# Designing a minibinder for an archaeal 4VR domain protein

The target is the 4-vinyl reductase 4VR domain-containing protein from a Thermoprotei archaeon.

Target sequence: MKTWEINRAGYRVTDYWAKASGLKGGDLAIVAFEAVKEFNWISDYEIVKFDLAKPDIMFRVWDLMDCTPFRGKEKKTTSHYFRGIVSGFISKLADKRIVFIETKCIAKGDPYCEFRTERTL

Starting binder sequence: QNFSKKERRKILKILATGAIPMVKGLLKKVEKEIEEGDTEELQAHKKLLQQKLQNAENFFKKISQ

A model of the two together, with the target as the first chain:
């Protein structure tokens, strides 16, 4: 699955969630993180920065299912799928293209996976 | 945000509808990686995602009653 296809999936599902729930922006982000925790996609999360307008967003997730089988076993990050989904998700919330980079990954031995918006214009 | 029990259940149902296809998407990605070069870690990943998918489907059925 190509990166743009993953991003599109995240964008489209977010559009559905926003329309069906009536939630938007940070409120939708919080319930979405709570839901992925409820589904055991992650064991916990922390939103460190959340500014849709700049944009500047940084968050952490524990025990990400994309990565747990590779914990401490890789030299590179293994969260490519989750990173693409969340980039599409936040792009829909912000109504502009937002791309995340992964700054930490449990596959590389970090204690959590950490994602931050790539600086743009 | 405070939601009533009914509102929380509705919101979780909505989010689960989108979440199940995303787990299926990740499982398909792992299955393709296995075809390209199987490893013990990839087999463990496939088994984990199958369990996550089953749990999510069970949760969806439970909250849809």
């Amino acid at each position: 699955m190509k990166t743009w296809e993953i991003n599109r999936a995240g964008y489209r599902v977010t559009d559905y969630w926003a329309k069906a729930s009536g939630l938007k922006g940070g409120d939708l982000a919080i319930v979405a993180f709570e839901a992925v925790k409820e589904f055991n996609w992650i064991s916990d999360y922390e939103i460190v920065k959340f500014d849709l307008a700049k944009p500047d967003i940084m968050f952490r997730v524990w025990d990400l299912m994309d990565c747990t089988p590779f914990r401490g076993k890789e030299k590179k990050t293994t969260s490519h799928y989750f990173r693409g989904i969340v980039s599409g998700f936040i792009s829909k919330l912000a109504d502009k293209r937002i791309v995340f980079i992964e700054t930490k990954c449990i596959a590389k031995g970090d204690p959590y996976c950490e994602f931050r918006t790539e600086r743009t214009l | 945000q405070n939601f009533s029990k009914k509102e929380r259940r509705k919101i979780l149902k909505i989010l689960a509808t989108g979440a199940i296809p995303m787990v299926k998407g990740l499982l398909k990605k792992v299955e393709k990686e296995i075809e390209e070069g199987d490893t013990e870690e990839l087999q463990a990943h496939k088994k984990l995602l199958q369990q996550k998918l089953q749990n999510a489907e069970n949760f969806f059925k439970k909250i849809s009653q």

All structures and effects on binding described here are computed predictions, not measurements.

## The first helix and the loop before it

Binder L15 lies against target W17, V31 and A35, and its backbone hydrogen-bonds to W17. What does L15Y do?

It scores below the starting design, which remains the running best. Tyrosine reaches target F39 but loses V31 and the hydrogen bond, suggesting that its ring fits this hydrophobic patch awkwardly.

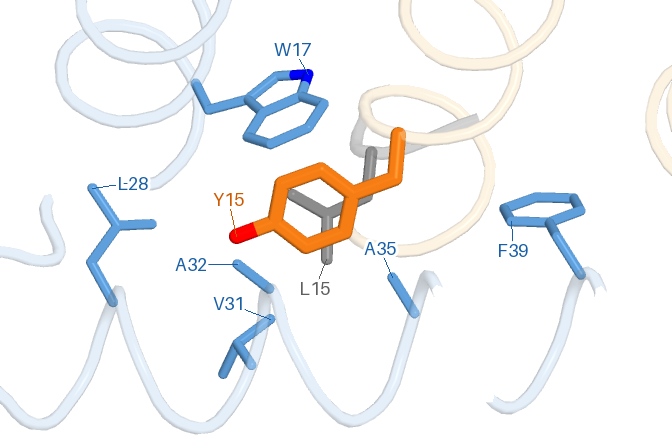
L15Y near target W17, V31, A35 and F39, with the old side chain gray, the new one orange and target residues blue. Dashes in these pictures mark polar contacts in a single prediction; the description keeps to bonds found in a majority of the models.

How does L15N, which is closer to leucine in size, fare on the same patch?

The mutation is predicted to be strongly deleterious. Asparagine hydrogen-bonds to the backbone of target V31, but the bond to W17 disappears. Burying a polar amide probably costs more than the new bond repays.

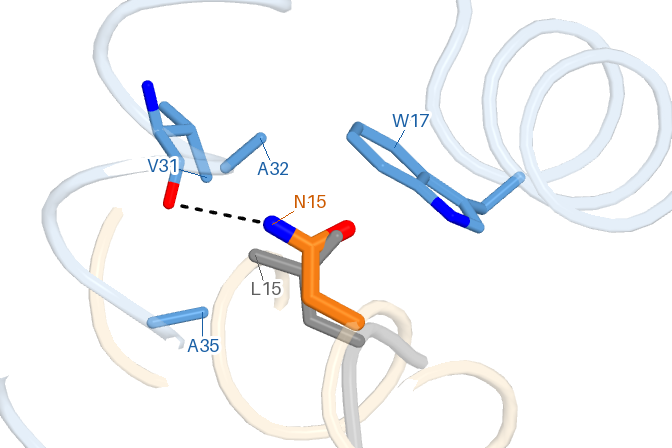
L15N beside target W17, V31 and A35.

Binder F3, in the opening loop, rests on target L23 and V31. What happens with F3I?

This step scores below the running best. Isoleucine makes no lasting contact with the target, probably because it lacks the ring's reach.

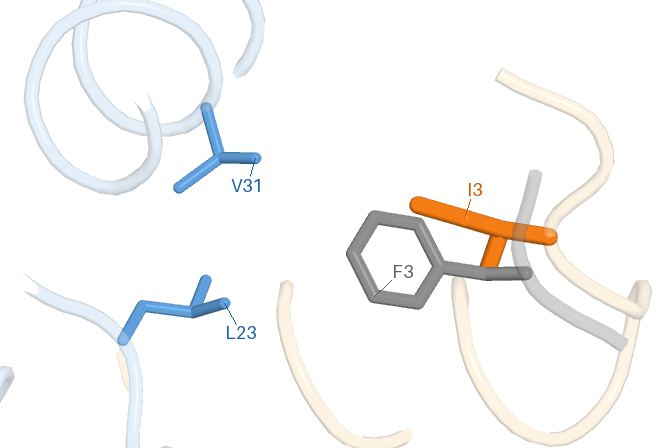
F3I with target L23 and V31.

Binder Q1 has no stable partner on the target. Does adding a charge with Q1R matter?

The mutation is predicted to be neutral and is not kept. Arginine finds no stable partner either.

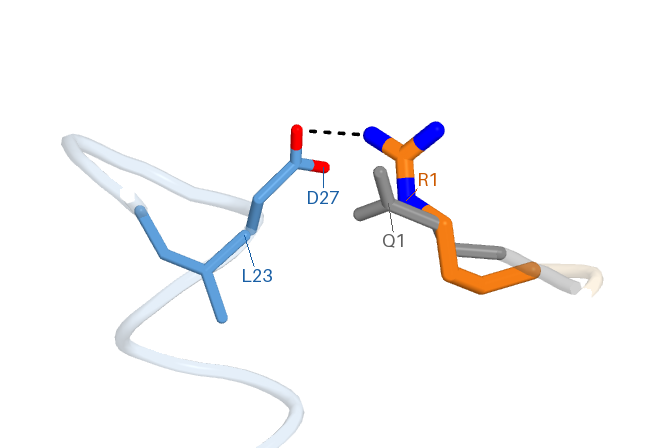
Q1R near target L23 and D27.

What if L15S puts a small side chain where the binder's leucine meets target W17, V31 and A35?

The design scores far below the running best. Serine touches only W17 and loses the backbone hydrogen bond. It likely leaves much of the hydrophobic patch uncovered.

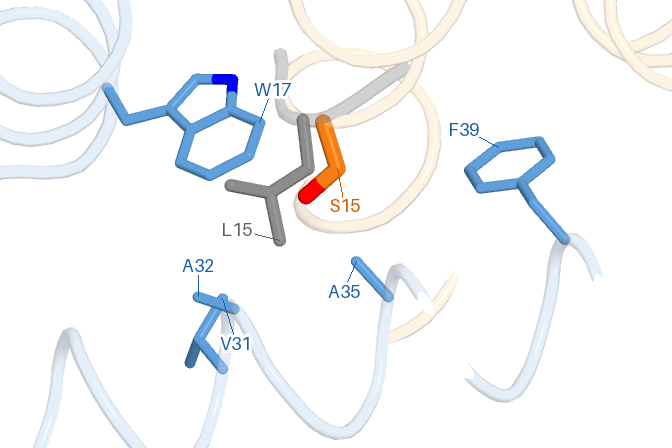
L15S facing target W17, V31 and A35.

Binder I11 only grazes target L23 and V31. What is the effect of I11A?

It is predicted to be harmful. Alanine has no persistent target contact, although binder L15 picks up target A32. Even light hydrophobic coverage seems to count here.

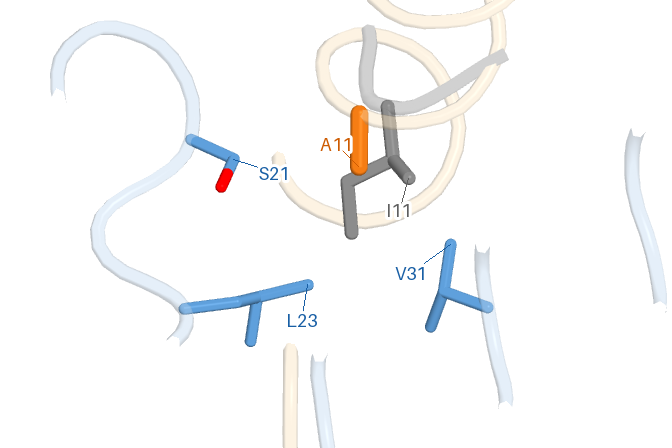
I11A near target S21, L23 and V31.

Binder L12 brushes target F39. How does the longer side chain of L12M compare?

It scores level with the running best and is set aside. Methionine lies against target A35 and E38, and binder I11 settles onto target L23, so extra contacts alone need not raise predicted affinity.

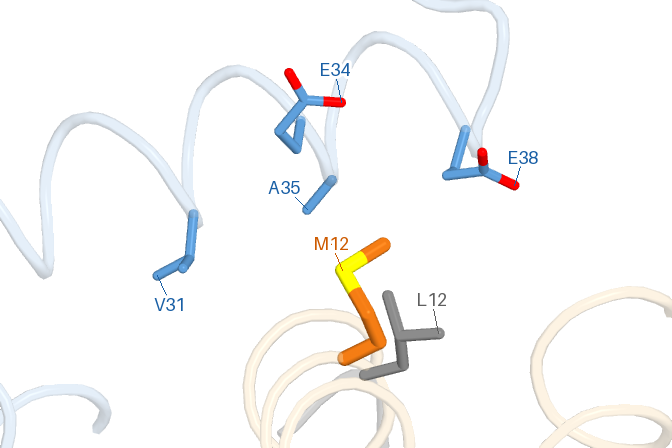
L12M alongside target E34, A35 and E38.

Binder I14 sits among target Y16, W17, A20 and S21, with a backbone hydrogen bond to W17. What follows from I14T?

The mutation is predicted to be deleterious. Threonine keeps the hydrogen bond but loses S21. Though branched like isoleucine, it is smaller and more polar, and probably fills the site less well.

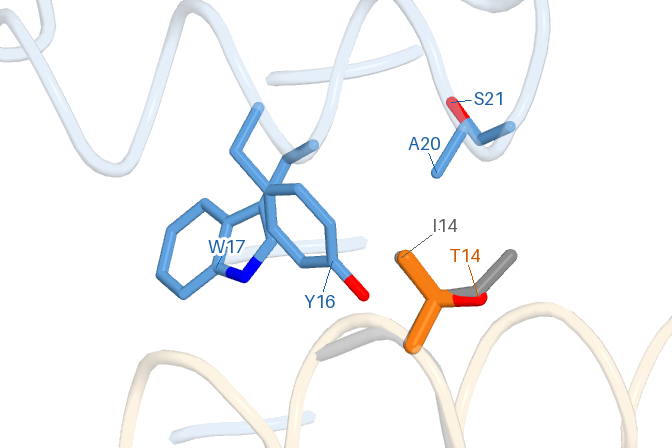
I14T among target Y16, W17, A20 and S21.

With L15H, how does a small polar ring compare with the binder's leucine on target W17, V31 and A35?

Histidine scores below leucine. It keeps W17 and A35 but loses V31 and the backbone hydrogen bond, while binder K29 leaves target Y81. The substitutions so far suggest that this patch prefers an aliphatic side chain.

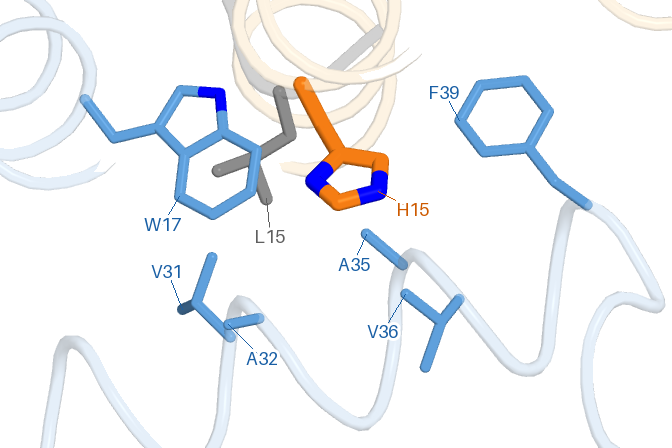
L15H with target W17, V31, A35 and F39.

What does F3L do to the binder loop's contact with target L23 and V31?

This step is predicted to be harmful. Leucine only skims V31, and binder K29 loses target Y81. Like isoleucine, leucine appears unable to cover the surface that phenylalanine spans.

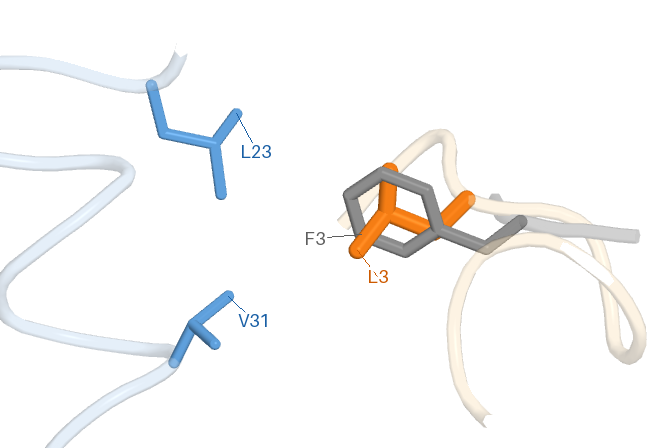
F3L beside target L23 and V31.

Binder K10 makes no consistent contact with the target. Does K10R, which preserves the charge, change anything?

It is predicted to be beneficial, and the design with R10 becomes the running best. Arginine hydrogen-bonds to the backbone of target A20 and S21. Its broad guanidinium group is likely better suited than lysine's amine to the carbonyls exposed at the end of that target helix.

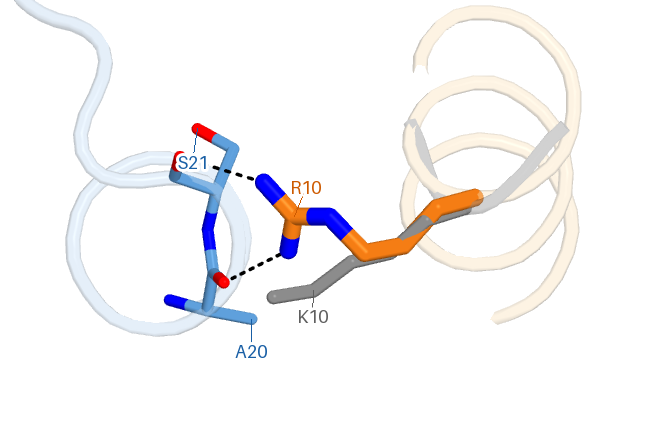
K10R next to target A20 and S21.

Binder A16 touches target F39 from within the first helix. What comes of A16P?

The design scores far below the running best. Proline still touches F39 and binder F3 gains contact with target V31, but binder I14 and L15 both lose their backbone hydrogen bonds to target W17. Proline has no amide hydrogen and restricts the backbone, so it probably distorts this stretch of helix.

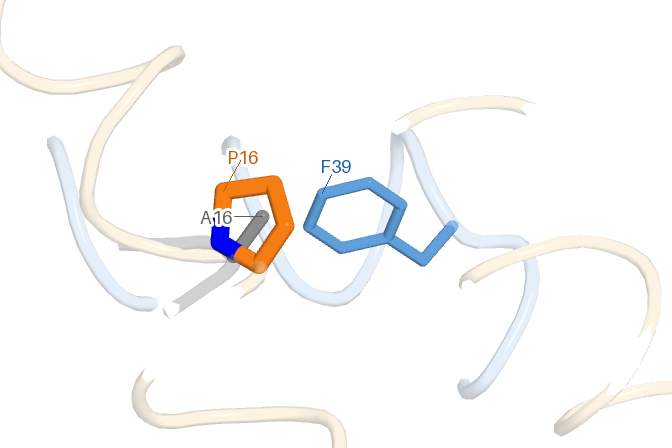
A16P against target F39.

How does I14M fare where the binder's isoleucine meets target Y16, W17, A20 and S21?

Methionine scores below isoleucine. It keeps the same contacts, but neighboring binder L15 loses its hydrogen bond to target W17 while gaining F39. Taken with the threonine result, this suggests that the site needs both isoleucine's hydrophobic bulk and its compact shape.

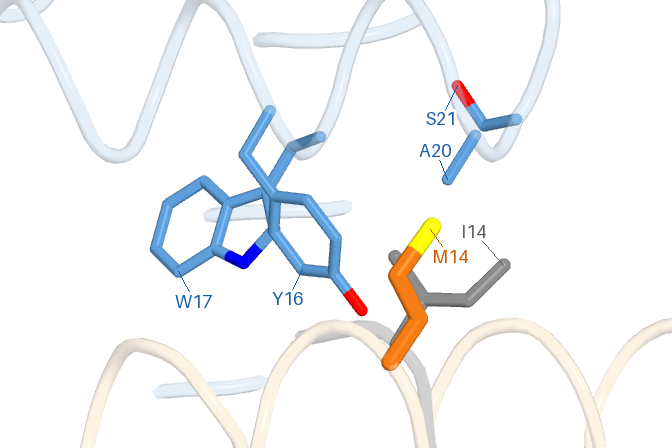
I14M surrounded by target Y16, W17, A20 and S21.

Binder L15 still contacts target W17, V31 and A35. What happens when L15I moves the side chain's branch point?

The design scores above the running best and replaces it, carrying R10 and I15 forward. Isoleucine keeps the same partners and the backbone hydrogen bond to W17. Elsewhere contacts are traded: binder K52 gains target W41, for example, while binder M22 loses it. A subtly better aliphatic fit is plausible, but the contacts do not single out a cause.

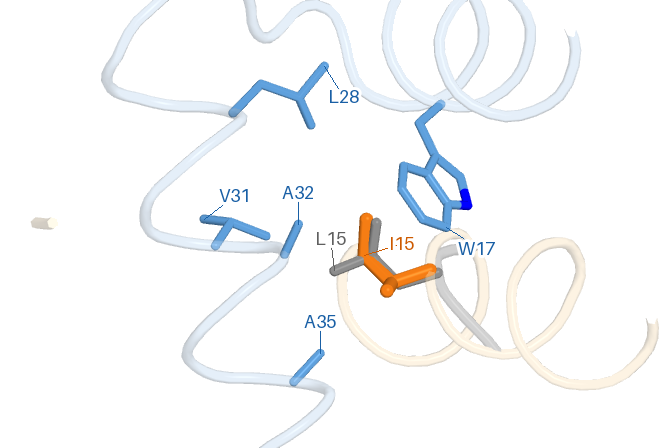
L15I facing target W17, V31 and A35.

Binder I20 makes only glancing contact with target W41. What does I20T do?

It is predicted to be deleterious. Threonine grazes W41 too, but binder A56 loses that residue and binder K29 loses target Y81. The effect may be indirect, with isoleucine helping to position the binder's helices.

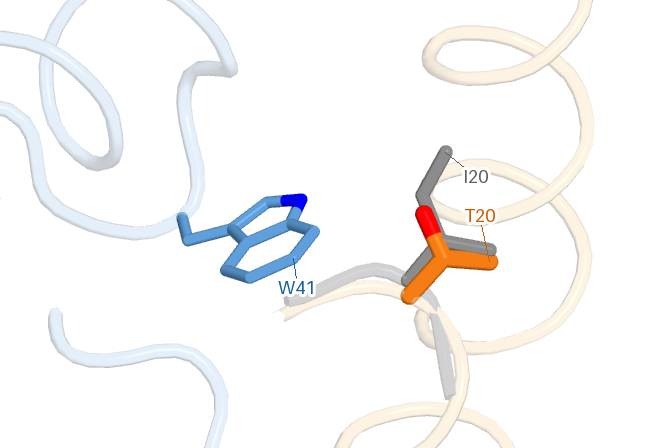
I20T near target W41.

In the running best, binder Q1 now touches and hydrogen-bonds to target D27. What is the effect of shortening it with Q1N?

The mutation is predicted to be harmless, but it is not adopted. Asparagine loses the hydrogen bond and hardly reaches D27, so this bond at the chain's tip probably contributes little.

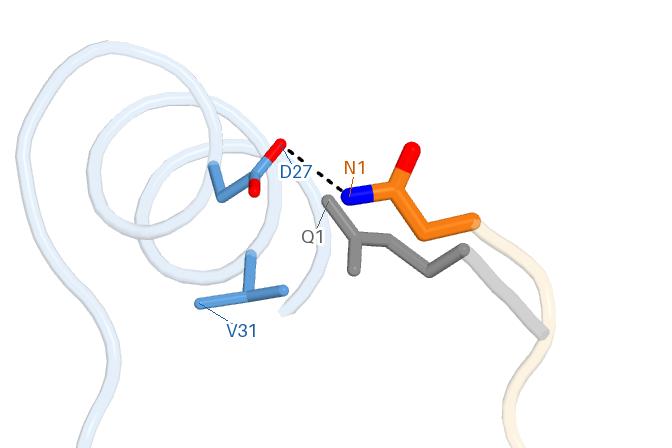
Q1N near target D27 and V31.

## The surface around target W41, M65 and Y81

On the second helix, binder K52 lies against target W41 and M65 and hydrogen-bonds to the backbone of N40. How does K52L fare?

It is predicted to be helpful, and L52 joins R10 and I15 in the running best. Leucine keeps W41 and M65 and gives up the bond to N40, while its own backbone hydrogen-bonds to W41.

The binder also shifts on the target. Its L12, A19 and L26 gain target E34, F39 and M1, respectively, while R10 loses its hydrogen bonds to target A20 and S21, and I14 loses its bond to W17. An uncharged side chain likely suits the hydrophobic W41 and M65, though that effect cannot be separated from the shift.

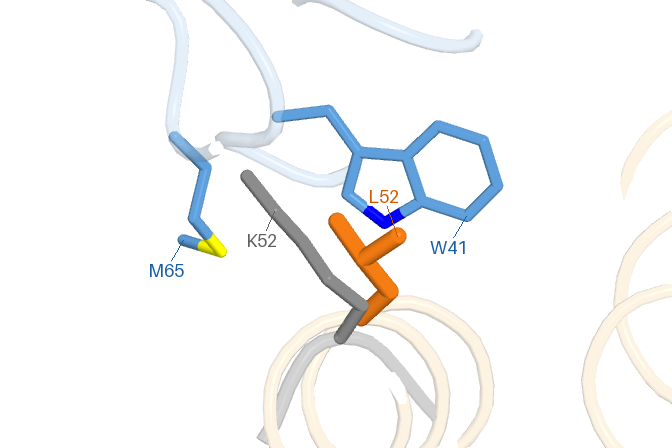
K52L with target W41 and M65, the old binder superimposed on the new pose.

Binder V30, on the first helix, lightly touches target M1 and Y81. What does V30M change?

It scores about the same as the running best, which stays in place. Methionine makes fuller contact with target M1, but a chain terminus is often mobile and may offer little to hold.

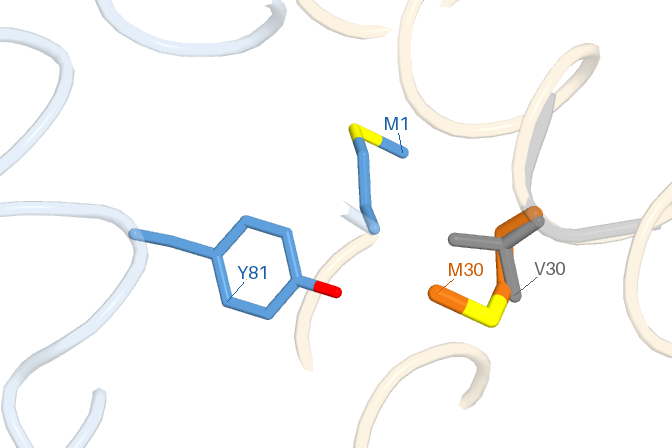
V30M near target M1 and Y81.

## The complete interface

The best design overall carries K10R, L15I and K52L. It scores far above the starting design, and its interface is predicted with confidence.

Final binder sequence: QNFSKKERRRILKIIATGAIPMVKGLLKKVEKEIEEGDTEELQAHKKLLQQLLQNAENFFKKISQ

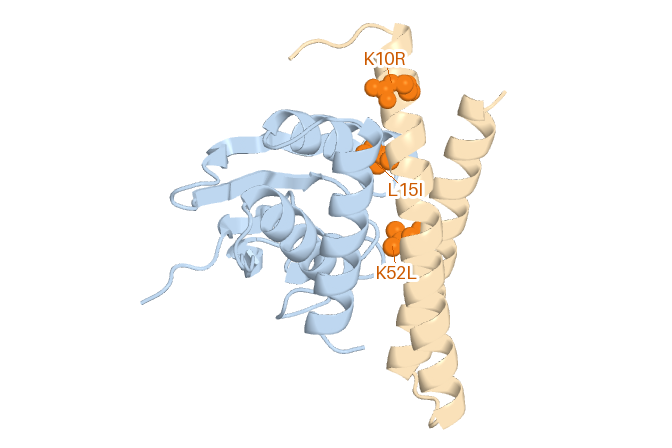
The final complex, with the target pale blue, the binder pale orange and side chains that differ from the start as orange spheres.

The predictions favor a mainly hydrophobic face built around target W17. Binder position 15 does best with isoleucine, which in the final model touches target W17, A35 and F39 and hydrogen-bonds to W17 through its backbone. Position 14 also prefers isoleucine, against target Y16, W17, A20 and S21. Target L23 and V31 are best covered by phenylalanine at binder position 3 and a sizable hydrophobic residue at 11. Toward target W41 and M65, leucine is favored over lysine at binder position 52.

Arginine is favored over lysine at binder position 10, although the hydrogen bonds it first made are absent from the final pose. That pose also has binder F59 on target E38 and F39, and salt bridges from binder R8 to target E34 and E38, but neither binder position was tested. Binder positions 1, 12 and 30 tolerate the mutations tried.

The predictions argue against polar or aromatic residues at binder position 15, threonine or methionine at 14, leucine or isoleucine at 3, alanine at 11 and threonine at 20. They also weigh heavily against proline at 16, next to the backbone that meets target W17.